Nanobody design against holo-[acyl-carrier-protein] synthase

Target, holo-[acyl-carrier-protein] synthase from Alphaproteobacteria: MVERETMIFGIGSDLFDIRRMSRILDLYGNKFTQRVFTQDEQLRSERRNNKAASYAKRFSAKEACAKALGTGFSHGITWRDFEVVSLPIGKPLMKVKGKALRLLKRLVPRKYETVVHLSMTDDYPWVQAFVIIEALSVDSS

Starting nanobody, numbered sequentially along the chain: QVQLVESGGGLVQVGGSLRLSCVVSGSIDNFYVIGWYRQAPGKRREMVADILPDGETDYAGSVKGRFTISRDNAKKTSYLQMNNVKPEDTGVYYCRLWNPLYYWGQGTQVTVSS

All structures and binding outcomes here are computed predictions, not experimental measurements.

Round 1. P100W replaced a CDR3 proline that rested against the target's strand residues Val85, Leu93 and Lys95. The variant was expected to be a much weaker binder than the starting design, which remained the incumbent. No reliable binding mode emerged. Proline constrains the backbone, so exchanging it for a large indole may have unsettled this version of the loop.

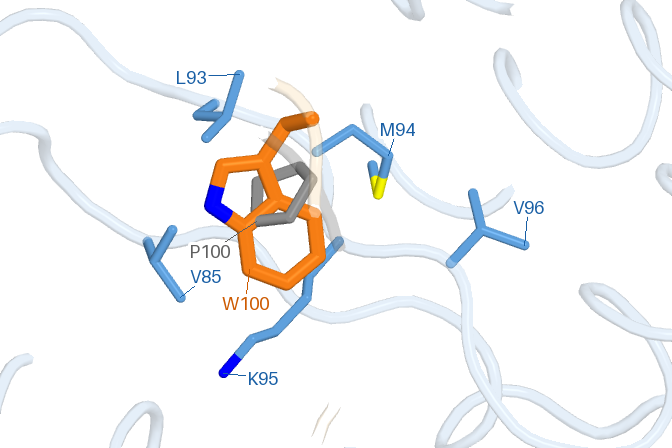
P100W beside target Val85, Leu93 and Lys95, with the old side chain gray, the new one orange and target residues blue. Only one of the repeated predictions is pictured each time, with dashes for its possible hydrogen bonds; the text goes by what most predictions agree on, which may be fewer bonds.

Round 2. D54N/R96Y changed CDR2 Asp54, which formed a salt bridge with target Arg102, and CDR3 Arg96, which paired with target Glu113 but also lay near the like-charged Lys105. A much weaker binder was expected, and the pair was dropped. The complex was too uncertain to interpret. Both mutations removed a charge from an ion pair, and their effects could not be separated.

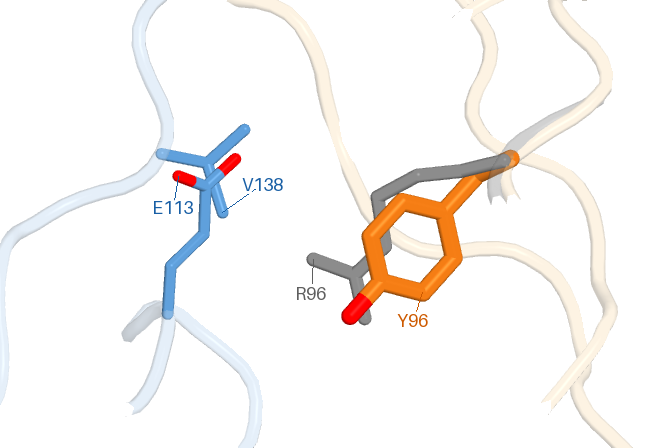
R96Y laid onto the earlier design's pose, near target Glu113 and Val138.

Round 3. W98Y altered a CDR3 tryptophan that contacted target Leu101, Leu104, Lys105 and Thr114 and hydrogen-bonded to the Thr114 backbone. The variant was expected to bind more weakly, so Trp98 stayed. Its placement was uncertain, but tyrosine's smaller ring probably covered this partly hydrophobic surface less well.

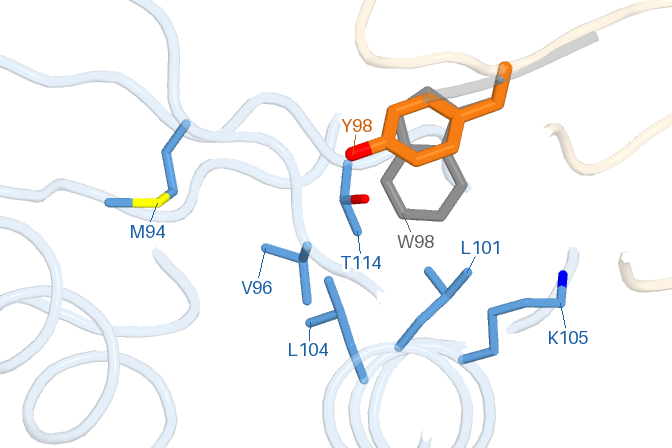
W98Y among target Leu101, Leu104, Lys105 and Thr114.

Round 4. P100E/L101Y changed adjacent CDR3 residues: Pro100, against target Val85, Leu93 and Lys95, and the binder's Leu101, against target Leu87 and Leu93. The incumbent stood, as this was expected to be a much weaker binder. No dependable pose was found. A carboxylate beside nonpolar side chains, a bulkier residue at binder position 101 or the loss of proline could each have contributed.

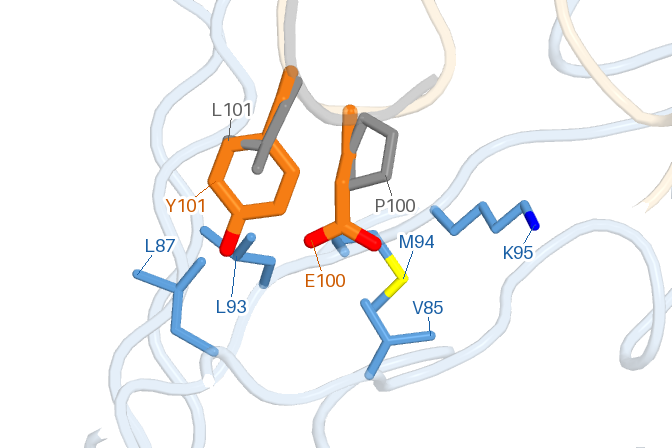
P100E/L101Y laid onto the earlier design's pose, beside target Val85, Leu87, Leu93 and Lys95.

Round 5. P100W/Y102R revisited Pro100 and also replaced CDR3 Tyr102, which lay against target Glu113 and Thr114 and hydrogen-bonded to the latter's backbone. Expected to be a stronger binder, this variant became the incumbent. Trp100 covered the same target residues as proline had. The binder's new Arg102 kept the backbone bond, formed a salt bridge with target Glu113 and touched Val115. Binder Asp58 gained an ion pair with target Lys105, while Trp98 traded target Leu101 and Leu104 for Glu113. Since P100W alone had fared badly, the arginine appeared to make the difference, perhaps by anchoring the loop, though it was never tried without Trp100.

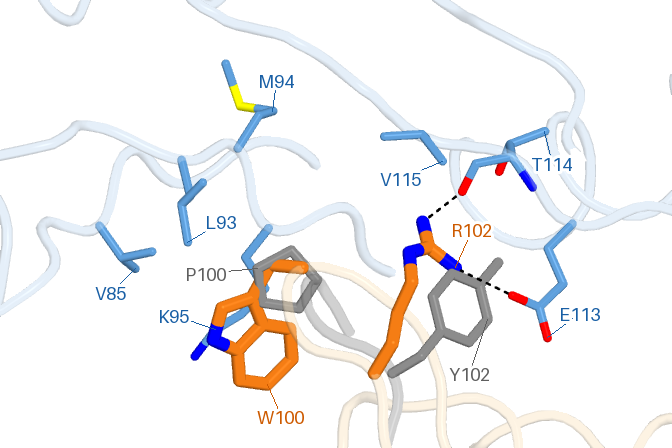
P100W/Y102R with target Val85, Leu93, Lys95, Glu113, Thr114 and Val115.

Round 6. D58F replaced a CDR2 aspartate that formed salt bridges with target Lys105 and Arg110. The prediction was for a much weaker binder, and the mutation was discarded. The model could not place the nanobody with confidence. A bulky hydrophobic ring plausibly fitted poorly between these charged side chains.

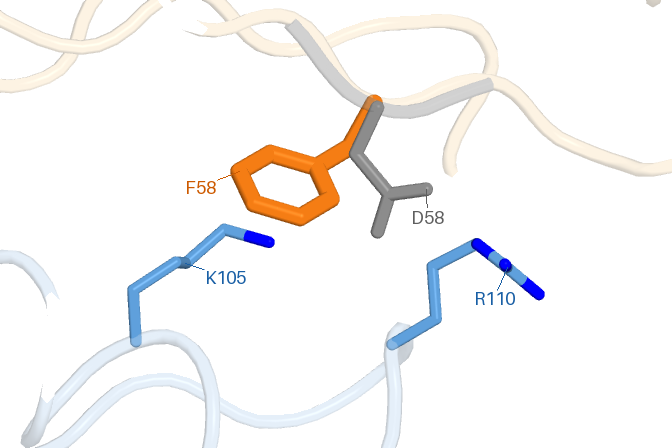
D58F laid onto the earlier design's pose, near target Lys105 and Arg110.

Round 7. Y59V/R96H changed CDR2 Tyr59, whose backbone hydrogen-bonded to target Arg110, and CDR3 Arg96, still paired with target Glu113. The result was expected to be a stronger binder, and both mutations were carried forward. Val59 preserved the backbone bond, and His96 sat against Glu113 and hydrogen-bonded to it. Elsewhere, binder Phe31 reached target Lys95, and framework Arg45 bonded to the target's Val138 backbone. With the binder's Arg102 already pairing with Glu113, a compact polar neighbour may have suited better than a second arginine, but neither mutation was isolated.

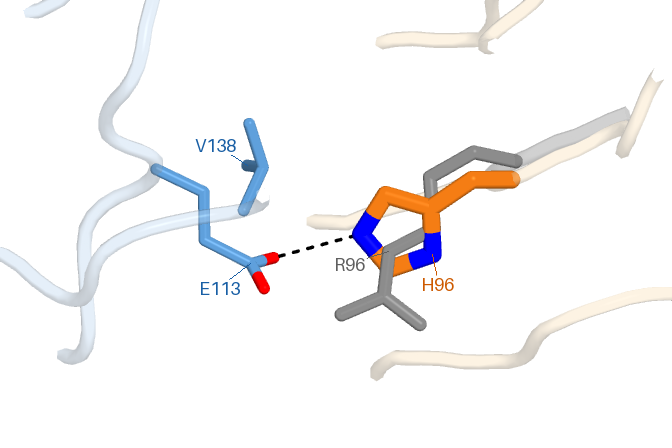
R96H beside target Glu113 and Val138.

Round 8. F31V/N99W altered CDR1 Phe31, which leaned on target Lys95 and Lys97, and CDR3 Asn99, which hydrogen-bonded to the backbone of target Val96. This pair was expected to give a much weaker binder and was set aside. No trustworthy complex resulted. Tryptophan may have been too large for the asparagine's site, although the reduced bulk at binder position 31 could also have mattered.

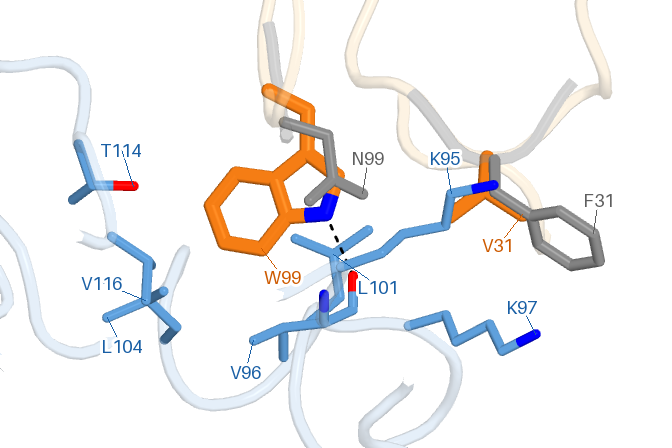
F31V/N99W around target Lys95, Val96, Lys97, Leu101 and Thr114.

Round 9. D29Y replaced a CDR1 aspartate that formed a salt bridge with target Lys95. A weaker binder was expected, leaving the incumbent in place. Tyr29 made no consistent contact with the target, so the ion pair had apparently been given up for nothing in return.

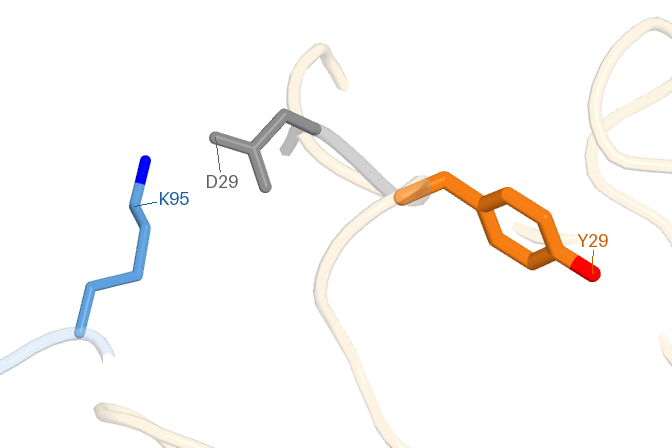
D29Y near target Lys95.

Round 10. F31Y added a hydroxyl to the CDR1 ring lying against target Lys95 and Lys97. The variant was expected to be about as strong a binder as the incumbent and was not adopted. Tyr31 touched only Lys97, suggesting that the ring's contact with Lys95 contributed little.

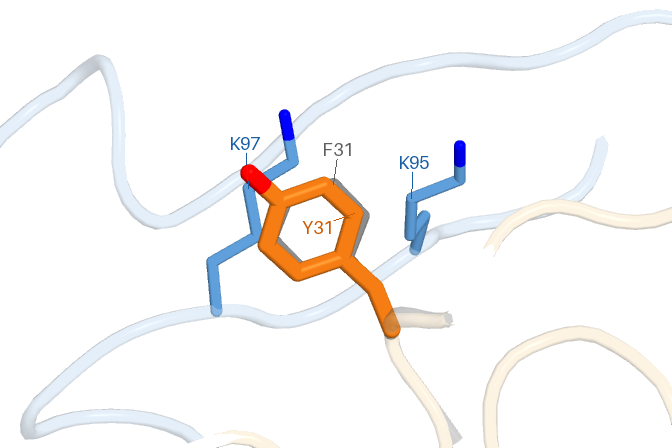
F31Y beside target Lys95 and Lys97.

Round 11. F31D put a carboxylate in place of the same ring, next to target Lys95 and Lys97. This variant was expected to be a stronger binder and took over as the incumbent. Asp31 touched both lysines and formed a salt bridge with Lys95, while binder Leu52 gained contact with target Leu101. Charge complementarity probably served this site better than aromatic packing, even though Asp31 lay near target Glu83 and binder Asp29 now approached target Asp40.

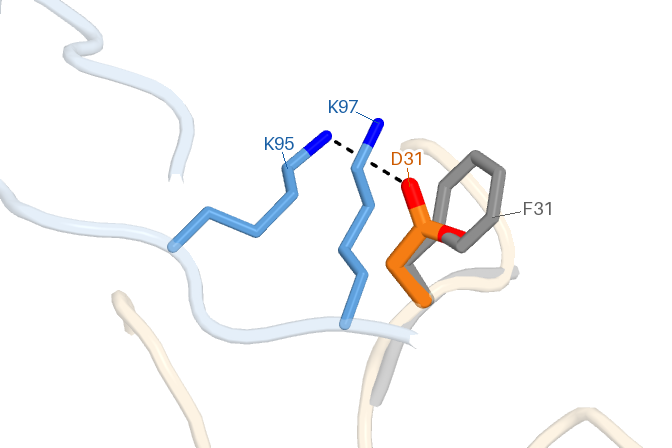
F31D beside target Lys95 and Lys97.

Round 12. W98Y/N99G changed Trp98, then against target Lys105, Glu113 and Thr114, and Asn99, bonded to the target's Val96 backbone. The pair was rejected, with a much weaker binder expected. Tyr98 hydrogen-bonded to Lys105 but lost Thr114, and Gly99 only grazed Thr114, with no bond to Val96. The binder's Arg102 also lost its bond to the Thr114 backbone and approached the like-charged target Arg4. Together the mutations seemed to loosen CDR3's hold on the target's strands.

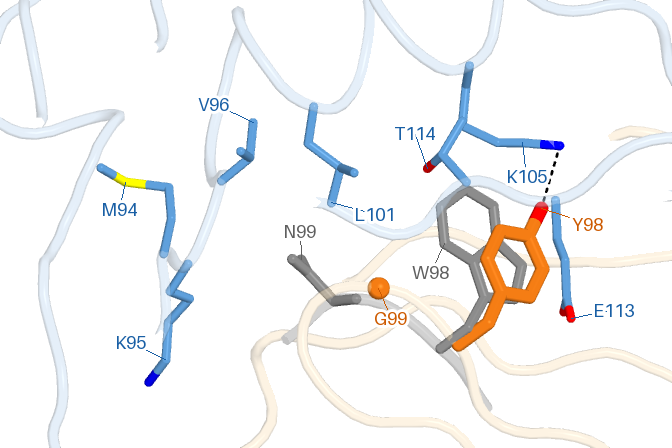
W98Y/N99G among target Val96, Lys105, Glu113 and Thr114.

Round 13. D54N/D58S neutralized two CDR2 aspartates, Asp54 paired with target Arg102 and Asp58 with target Lys105 and Arg110. Expected binding was essentially unchanged, and the incumbent was retained. Asn54 scarcely reached Arg102, and Ser58 simply rested against Arg110. These salt bridges appeared dispensable, perhaps because binder Asp50 and Glu56 still offered negative charge nearby. In hindsight, R96Y was the likelier liability in round 2, although the background differed.

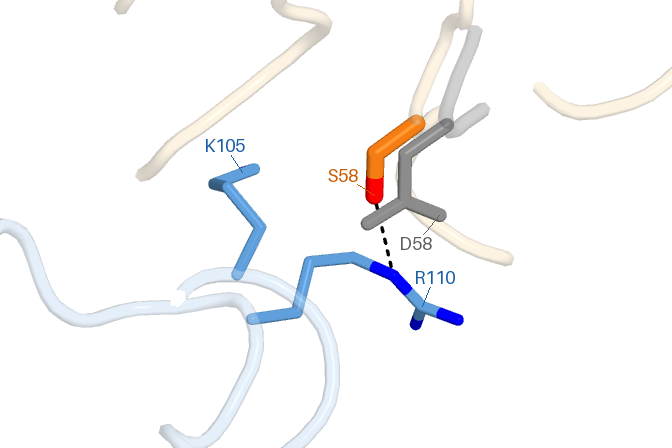
D58S near target Lys105 and Arg110.

Round 14. E56D shortened a CDR2 glutamate that paired with the target's helix residues Arg102 and Arg106. Neither a stronger nor a weaker binder was expected, so Glu56 stayed. Asp56 kept the salt bridge to Arg102 but no longer reached Arg106, implying that the second ion pair added little.

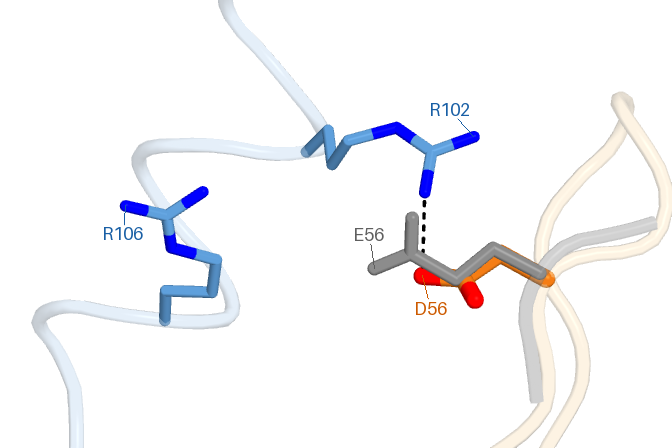
E56D beside target Arg102 and Arg106.

Round 15. D58N swapped an amide for the carboxylate that bridged target Lys105 and Arg110. The variant was expected to be a comparable binder and was not carried forward. Asn58 only brushed Lys105, and framework Arg44 lost its salt bridge with target Asp139. With serine also tolerated, the phenylalanine result in round 6 probably reflected bulk or hydrophobicity more than lost charge.

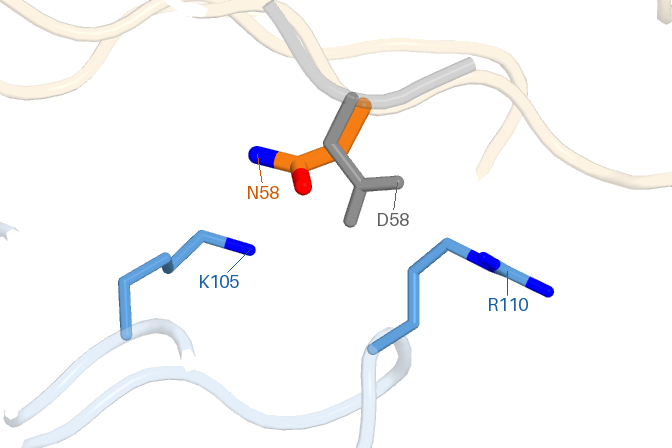
D58N near target Lys105 and Arg110.

Round 16. D58E/N99D lengthened the acid between target Lys105 and Arg110 and put a charge on Asn99, the partner of the target's Val96 backbone. A much weaker binder was expected, and the incumbent held. Glu58 paired only with Arg110, while Asp99 lost the Val96 bond and made only marginal contacts. Binder Trp98 picked up target Leu101, Leu104 and Val108, and Asp31 no longer packed against target Lys95. N99D was the likelier cause, since aspartate lacks the amide's hydrogen-bond donor and binder position 58 had tolerated modest changes, but it was not tested alone.

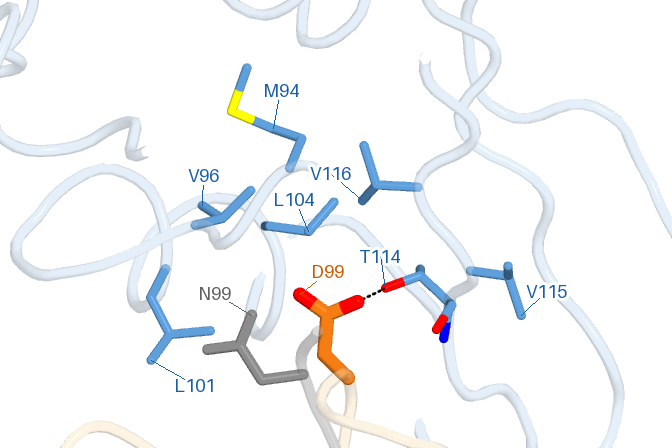
N99D among target Val96, Leu101, Leu104 and Thr114.

The best design was the incumbent from round 11, carrying F31D/Y59V/R96H/P100W/Y102R. It had a confidently modelled interface and was expected to be a much stronger binder than the starting nanobody.

Final sequence: QVQLVESGGGLVQVGGSLRLSCVVSGSIDNDYVIGWYRQAPGKRREMVADILPDGETDVAGSVKGRFTISRDNAKKTSYLQMNNVKPEDTGVYYCHLWNWLRYWGQGTQVTVSS

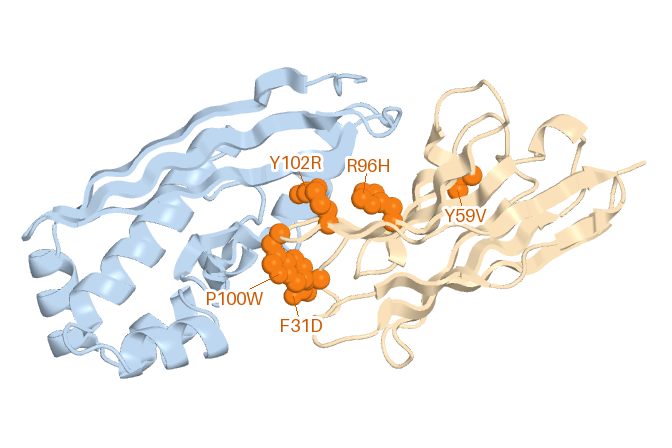
The whole final complex, with the target pale blue, the binder pale orange and side chains that differ from the start as orange spheres.

The predictions favored a CDR3 fitted closely to the target's strands. That meant a large aromatic at Trp98, an amide at Asn99 to bond with the target's Val96 backbone, and Trp100 over target Val85, Leu93 and Lys95, provided the binder's Arg102 was present to pair with target Glu113. His96, introduced together with Val59, offered Glu113 a compact polar partner. In CDR1, the predictions favored aspartates at positions 29 and 31 facing target Lys95. CDR2 met the target's basic Arg102, Lys105, Arg106 and Arg110 with acidic side chains, but several of those salt bridges were expendable, and small polar residues served equally well at binder positions 54 and 58.

The changes to avoid, by these predictions, were tyrosine at binder positions 29 or 98, phenylalanine at 58, and Trp100 without its accompanying arginine. Replacing Asn99 also looked risky: every variant that did so was expected to bind much more weakly, though each carried a second mutation.